Q: Which surface of the target does this binder cover?

A: The target is an SRPBCC family protein. The binder, a 69-residue minibinder with two helices joined by a loop, lies across the exposed face of its strands and reaches a neighboring helix. Hydrophobic patches there are bordered by polar and charged side chains.

Q: Here is the target sequence: MSDIIISDKQLSSSAYSAIINLPIEQVDIAEWLFNLPEAEYQRCCPPDHISAGSTTTDDGTRMSINVEMIGKTLMVQHYVAEVATSSLCRMVSTSDAFTPNGRTRVQVIWTLSVKKIDENTCEYTNSVVAHPTQEFLDFIAEHGTPFEEAAEARQRDGGNHNGRETPLFAASIERRARARQQAKAA

And here is the starting binder: EEEDESDEEDEEDEEEFMEKIMKELFESMKELLSKIKSKKRREKLYGVIAKIMVSVFIKMLGKFLSKKK

Here is the predicted structure of the unmutated complex.
């Protein structure tokens, strides 16, 4: 049973980029994400990143699970990968949001990508778009929060989180890619 | 003896909040688990869920204890 997503309304949209100092051929976004150890995830945005793991759906589609703070909201996310390649992961979650006012749900679309800059560098982009569910709209109405206020708060808190995590994600991707290359040479 | 009512209310409020969050997180994880029917994948997911529950609990407990200093 799926939630009703109100996709003609936007809670937030952010995109941040960072440089990876490796040839694009050595970068594998899906390999990095779906094998990311919890401790490394926690290091990629302390204190916000709490836990991460991965699994697959019954049909073999990859799923990245994480728990993180965005502002005062604890987010529990189960990102089902619509695309998971070395250069692009696009993932969709109907995430639980545990707020001071209670539990609600929002859709989060998480897109990770890399583009070649030159033979030794590429640009990593971390994009997050959020949409309300009908449950979320009912939730904020029940608590007297106008949608525009909720969206502004999500945009501010989400942007702050995503801006801080992006260079740390890029560094992690690069670090783990270098480790894979060094292991091959041994 | 008379403890500061503010401190006792804060501690009971924090414990109630922690309990509520952990209960709701557990329900969220059960909902996720219900979507996965393969025995092998469910067993792997049990481990992931357990790690998540522990990590969240530790974070919440650490926050609670630091406020009581």
């Amino acid at each position: 049973m799926s939630d009703i997503i109100i996709s003609d309304k936007q809670l937030s949209s952010s995109a941040y980029s960072a440089i990876i100092n490796l040839p694009i051929e050595q970068v594998d976004i899906a390999e990095w994400l779906f094998n990311l150890p919890e401790a490394e995830y926690q290091r990629c945005c302390p204190p916000d990143h709490i836990s991460a793991g991965s699994t697959t759906t019954d049909d073999g589609t990859r799923m990245s699970i994480n728990v993180e703070m965005i502002g005062k909201t604890l987010m529990v996310q189960h990102y089902v990968a619509e695309v998971a390649t070395s250069s692009l992961c696009r993932m969709v979650s109907t995430s639980d949001a545990f707020t001071p006012n209670g539990r609600t749900r929002v859709q989060v679309i998480w897109t990770l990508s890399v583009k070649k800059i030159d033979e030794n560098t590429c640009e990593y982009t971390n994009s997050v778009v959020a949409h309300p569910t009908q449950e979320f709209l009912d939730f904020i109405a029940e608590h007297g929060t106008p949608f525009e206020e909720a969206a502004e708060a999500r945009q501010r808190d989400g942007g702050n989180h995503n801006g801080r995590e992006t260079p740390l994600f890029a560094a992690s991707i690069e670090r783990r890619a270098r480790a894979r290359q060094q292991a091959k040479a041994a | 003896e008379e403890e500061d009512e503010s401190d006792e209310e804060d501690e009971e409020d924090e414990e109630e909040f922690m309990e509520k969050i952990m209960k709701e997180l557990f329900e969220s994880m059960k909902e996720l688990l219900s979507k996965i029917k393969s025995k092998k994948r469910r067993e792997k997911l049990y481990g992931v869920i357990a790690k998540i529950m522990v990590s969240v609990f530790i974070k919440m407990l650490g926050k609670f204890l630091s406020k009581k200093k």

What kind of evidence do we have?

A: Every structure, and every gain, loss or lack of change, is a computed estimate rather than a measurement. Each mutant is compared with the parent sequence, meaning the best binder so far.

Q: The first mutant carries I21L, I36F and R42K. Ile21 rests on target Phe98, loop residue Ile36 on target Thr57, and Arg42 has no steady partner. What happens?

A: It is expected to be a stronger binder and becomes the parent sequence. Phe36 spreads over target Thr55, Thr57 and Met63, while Leu21 keeps the old contact and Lys42 gains none. The aromatic ring probably covers this patch better, although its contribution isn't isolated.

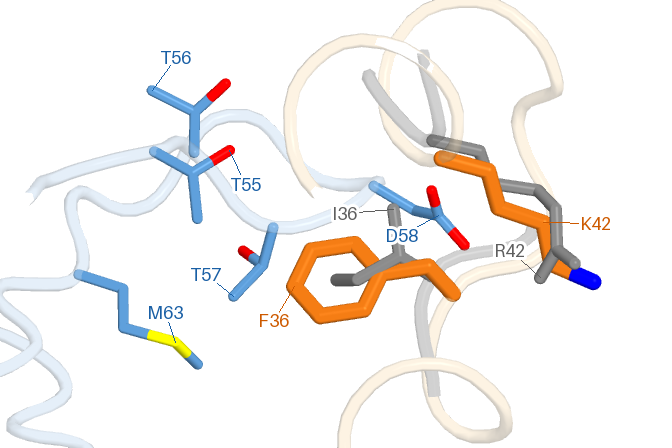
I36F and R42K near target Thr55, Thr57 and Met63, with old side chains gray, new ones orange and target residues blue. Here and below, any dashes link polar atoms that lie close in one sampled model; some don't hold up in repeat predictions, and the text doesn't count them.

Q: What about L25Y with I52R? Leu25, in the first helix, touches target Phe98, and Ile52, in the second, touches target Val67.

A: The calculation strongly disfavors the pair and finds no reliable bound arrangement. Placing arginine's charge against a hydrophobic patch may be costly, and tyrosine may be too bulky.

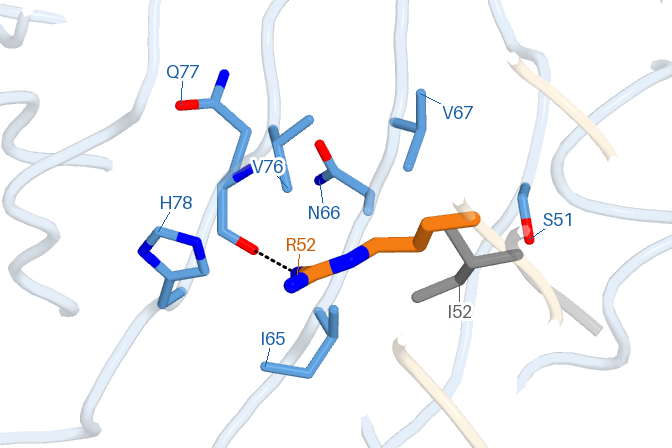
I52R near target Ser51, Ile65 and Val67.

Q: Next come E24H and S38A. Glu24 lies against target Phe98, and the backbone of binder Ser38 hydrogen-bonds to target Asp58.

A: This is predicted to be deleterious, so neither edit stays. His24 touches target Phe98 and Arg103, and Ala38 keeps the backbone bond. The contacts don't readily explain the decline, though glutamate may better suit the positive charge nearby.

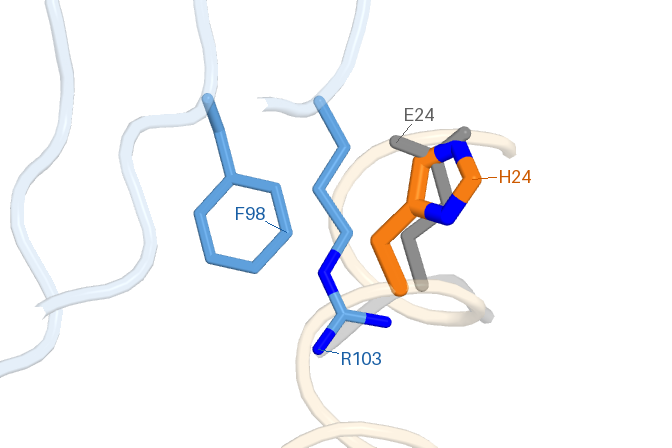
E24H beside target Phe98 and Arg103.

Q: How do L25V, S28A and K44Q fare? Leu25 meets target Phe98, Ser28 hydrogen-bonds to target Asp96, and Lys44 leans on target Thr55.

A: They are favored by the calculation, and all three carry forward. Val25 contacts target Val76 and Phe98, and binder Met29 also reaches that valine. Ala28 gives up the hydrogen bond and, like Gln44, only grazes the target. Smaller side chains may let the first helix settle more comfortably against the strands.

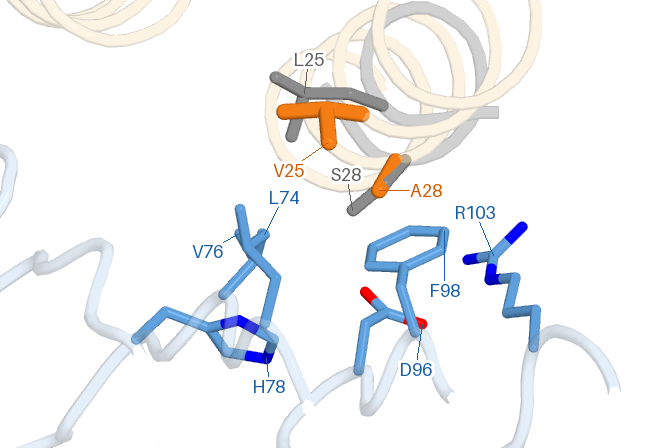
S28A and L25V near target Val76, Asp96 and Phe98.

Q: Consider V48H and K59F. Val48 sits over target Gly53, while Lys59 touches target Ile50 and hydrogen-bonds to the backbone of target Pro47.

A: The mutant is expected to be a much weaker binder. His48 bonds to the backbone of target Ser54, and Phe59 meets target Ile50 and Met69, but lysine's hydrogen bond is gone. Binder Phe36 also loses target Thr55, and Ile52 loses target Ile65, so the new contacts seem to come at the expense of existing packing.

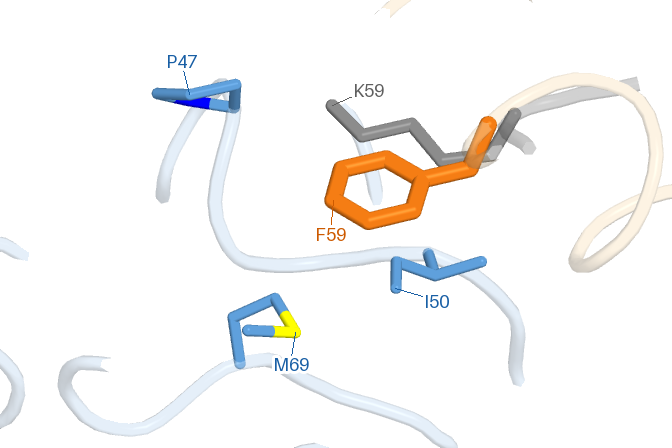
K59F near target Pro47, Ile50 and Met69.

Q: What of E24L, L32I and R41L? Glu24 touches target Phe98, and Leu32 nestles among target Met63, Ile65 and His78. Arg41 lies along target Thr56 and Thr57, bonding to the latter's backbone.

A: They are predicted to be highly deleterious, leaving no trustworthy model of the complex. Leucine's side chain cannot supply arginine's hydrogen bond, and isoleucine's branching may fit poorly at 32, but the effects can't be separated.

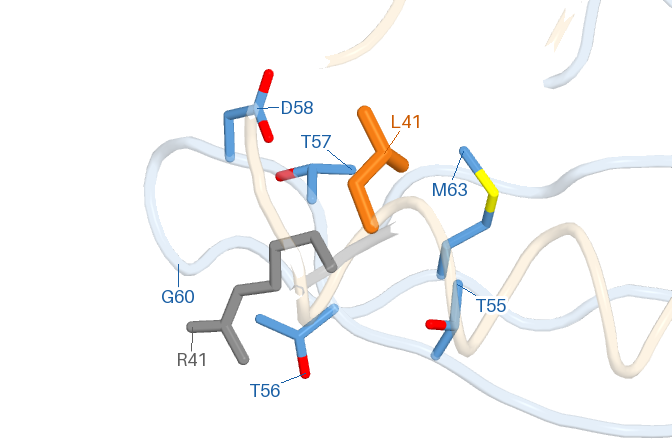
R41L overlaid on the parent's pose, near target Thr56, Thr57 and Asp58.

Q: And K35L with S55I? Lys35 only brushes target Asp58 and His78, while Ser55 hydrogen-bonds to target Glu38.

A: This pair is heavily disfavored by the calculation, and the binder's placement becomes uncertain. One plausible cause is that isoleucine puts a hydrophobic group where the target's carboxylate had a hydroxyl partner.

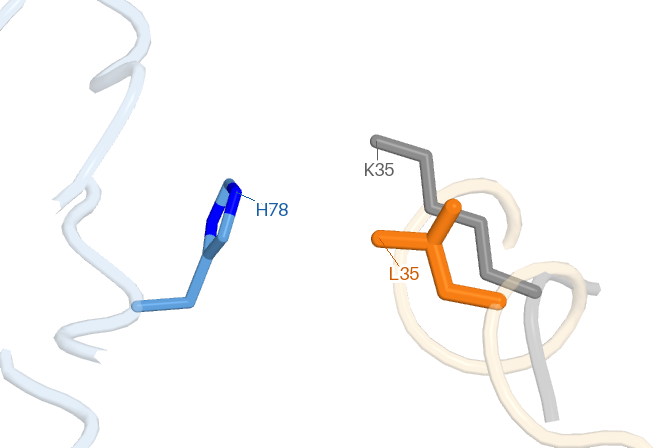
K35L overlaid on the parent's pose, beside target His78.

Q: Suppose the edits are F36V and K51H. Phe36 covers target Thr55, Thr57 and Met63, whereas Lys51 skims target Glu38 and Ser51.

A: A far weaker binder is expected, with no dependable docking geometry. Valine is probably too small to replace the ring, though the histidine may contribute.

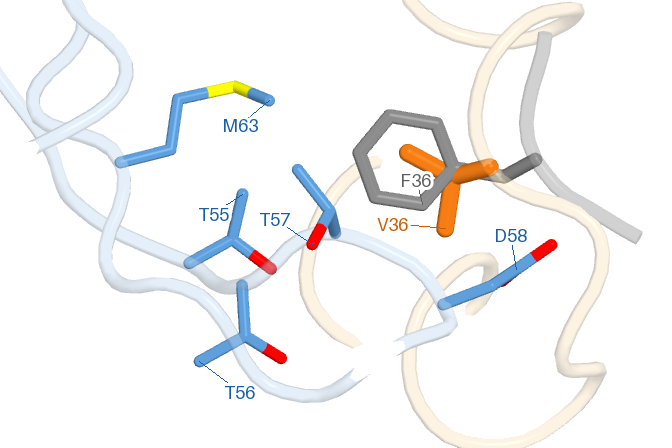
F36V near target Thr55, Thr57 and Met63.

Q: Another mutant combines L21I, V25M and L45F. Leu21 touches target Phe98, Val25 touches target Val76 and Phe98, and Leu45 just reaches target Thr55 and Ile65.

A: The combination is predicted to be strongly deleterious. Ile21 keeps its contact, Met25 adds target Leu74, and Phe45 presses on target Ile65. However, binder Met29, Leu32 and Phe36 lose target Val76, Met63 and Thr55, respectively. The larger side chains may prop their neighbors away from the surface.

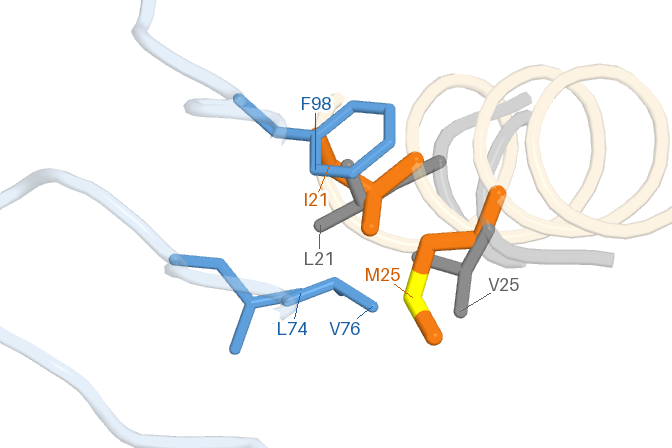
V25M and L21I near target Leu74, Val76 and Phe98.

Q: What do V25A, A28E and L32P do? Val25 meets target Val76 and Phe98, Ala28 lightly contacts target Asp96, Phe98 and Arg103, and Leu32 sits against target Met63, Ile65 and His78.

A: The calculation disfavors them by a wide margin and yields no convincing complex. Proline likely disrupts the first helix, Glu28 could repel target Asp96, and Ala25 offers less surface for packing.

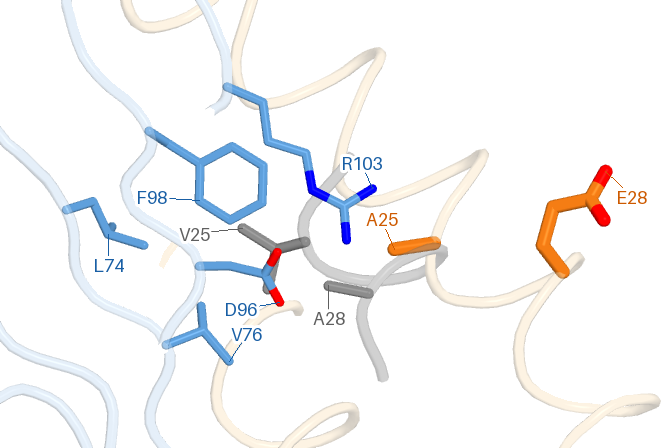
A28E and V25A overlaid on the parent's pose, near target Val76, Asp96 and Phe98.

Q: How about I49L and S55T? Ile49 has no consistent contact, and Ser55 makes that hydrogen bond to target Glu38.

A: They are predicted to be beneficial, and both join the parent sequence. Leu49 reaches target Ile65. Binder Thr55 keeps the hydrogen bond while packing against target Glu38 and Ser51, so threonine plausibly helps by adding a methyl group without giving up the hydroxyl. Elsewhere, binder Leu21 gains target Leu74, although contacts with target Val76 and the bond to target Pro47 are lost.

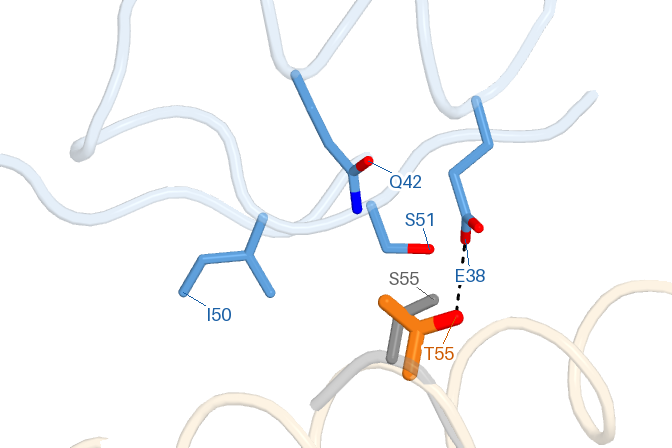
S55T near target Glu38 and Ser51.

Q: Take M18L, K35R and I52M. Met18 has no steady partner, Lys35 forms a salt bridge with target Asp3 while close to target Arg105, and Ile52 now covers target Ser51, Ala52 and Ile65.

A: The predicted effect is roughly neutral, so the parent sequence stands. Arg35 trades the salt bridge for a hydrogen bond to target His78, still near the like charge. Met52 keeps the old contacts and adds target Asn66, suggesting that its flexible chain fits here. Leu18 remains uninvolved.

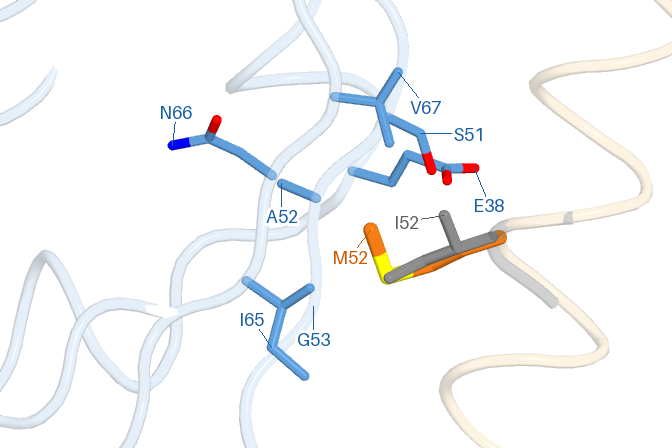
I52M near target Ser51, Ala52, Ile65 and Asn66.

Q: What if I52M comes with V56T and K63I instead? Ile52 covers the same patch, Val56 touches target Val67, and Lys63 makes no lasting contact.

A: Binding is expected to be about unchanged, and the edits aren't kept. Met52 again adds target Asn66, binder Thr56 contacts target Ile50 instead of Val67, and Ile63 stays free. Threonine's resemblance to valine in shape may explain why it is tolerated.

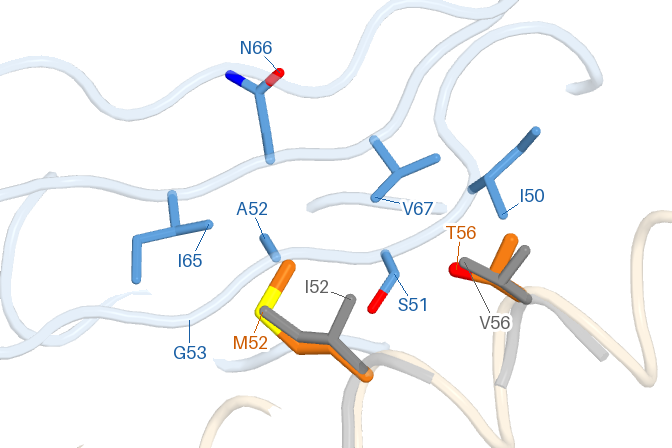
I52M and V56T near target Ile50, Ile65, Asn66 and Val67.

Q: Then there are V25I, R41T and L49F. Val25 touches target Phe98, Arg41 holds target Thr56 and Thr57, and Leu49 meets target Ile65.

A: This mutant is strongly disfavored by the calculation, and the binder shifts. Ile25 retains its contact, but Thr41 hydrogen-bonds to target Thr55 and the backbone of target Thr56, and Phe49 moves to target Val76. Binder Leu21, Phe36 and Val48 all lose packing. The shorter residue at 41 and the ring at 49 may pull the helices out of register with the strands.

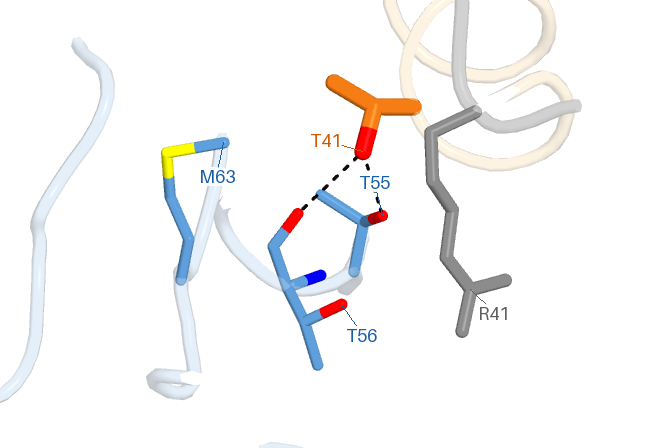
R41T near target Thr55, Thr56 and Met63, with the parent overlaid on the mutant's pose.

Q: What is the prediction for K51R, I52V and M60Q? Lys51 grazes target Glu38, Ile52 covers target Ser51, Ala52 and Ile65, and Met60 rests on target Leu74.

A: It is expected to be a much weaker binder, and it cannot be placed with confidence. Valine may underfill the site at 52, while polar glutamine is probably a poor partner for target Leu74.

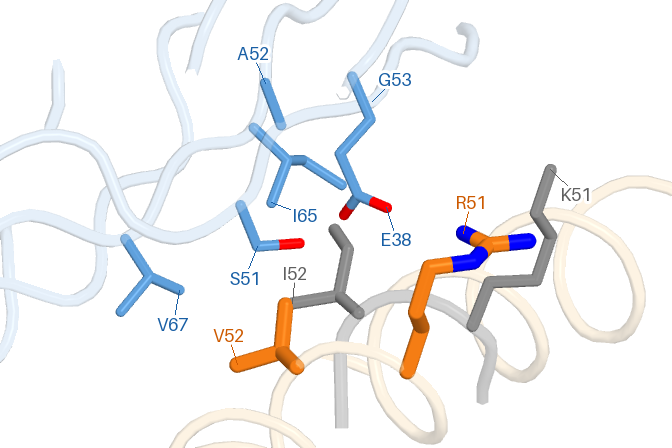
I52V and K51R near target Glu38, Ser51 and Ile65.

Q: And V25H, L49Y and K59F? The old residues touch target Phe98, Ile65 and Ile50, respectively.

A: Together they are predicted to be severely deleterious, with no clear binding mode. Crowding is a reasonable guess, since every edit introduces a ring, and histidine and tyrosine also bring polar groups to hydrophobic contacts.

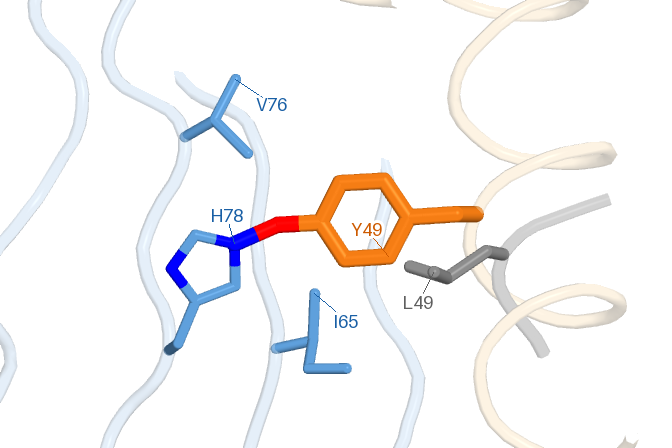
L49Y near target Ile65, Val76 and His78.

Q: How do K37H, I52L and M60V compare? The backbone of Lys37 bonds to target Asp58, Ile52 lies on target Ser51, Ala52 and Ile65, and Met60 meets target Leu74.

A: The calculation disfavors them. His37 and Leu52 preserve the old contacts, but Val60 no longer reaches the target consistently. Losing methionine's length is a likely contributor, though no mutant tests it alone.

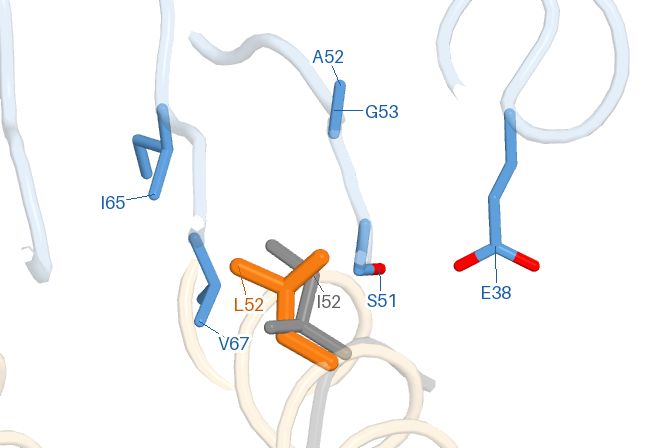
I52L near target Ser51, Ala52 and Ile65.

Q: Which design comes out best overall?

A: The one carrying I21L, L25V, S28A, I36F, R42K, K44Q, I49L and S55T. It is expected to be a far stronger binder than the start, and its interface is modelled with confidence.

Its sequence is: EEEDESDEEDEEDEEEFMEKLMKEVFEAMKELLSKFKSKKRKEQLYGVLAKIMVTVFIKMLGKFLSKKK

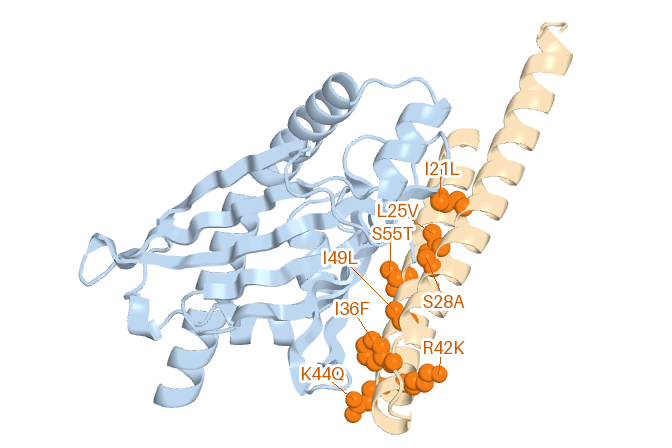
The final complex, with the target pale blue, the binder pale orange and side chains that differ from the start as orange spheres.

Q: So what does this target want from a binder?

A: The predictions favor closely fitted hydrophobic side chains with polar anchors around them, though the grouped edits make each position's preference an inference. On the first helix, that means Leu21 and a compact Val25 against target Phe98, a small residue at 28, Leu32 on target His78, and Glu31 paired with target Arg103. Around the loop, they favor aromatic Phe36 over target Thr55, Thr57 and Met63, backbone bonds to target Asp58, and Arg41 reaching the backbone of target Thr57.

On the second helix, they favor Val48 over target Gly53, Leu49 and either isoleucine or methionine at 52 against target Ile65, a hydroxyl at 55 for target Glu38, and the reach of Met60 toward target Leu74. They disfavor mutants with extra bulk at 25, rings at 45, 48, 49 or 59, a positive charge at 52, proline within the first helix, or shortened side chains at 36, 41 or 60.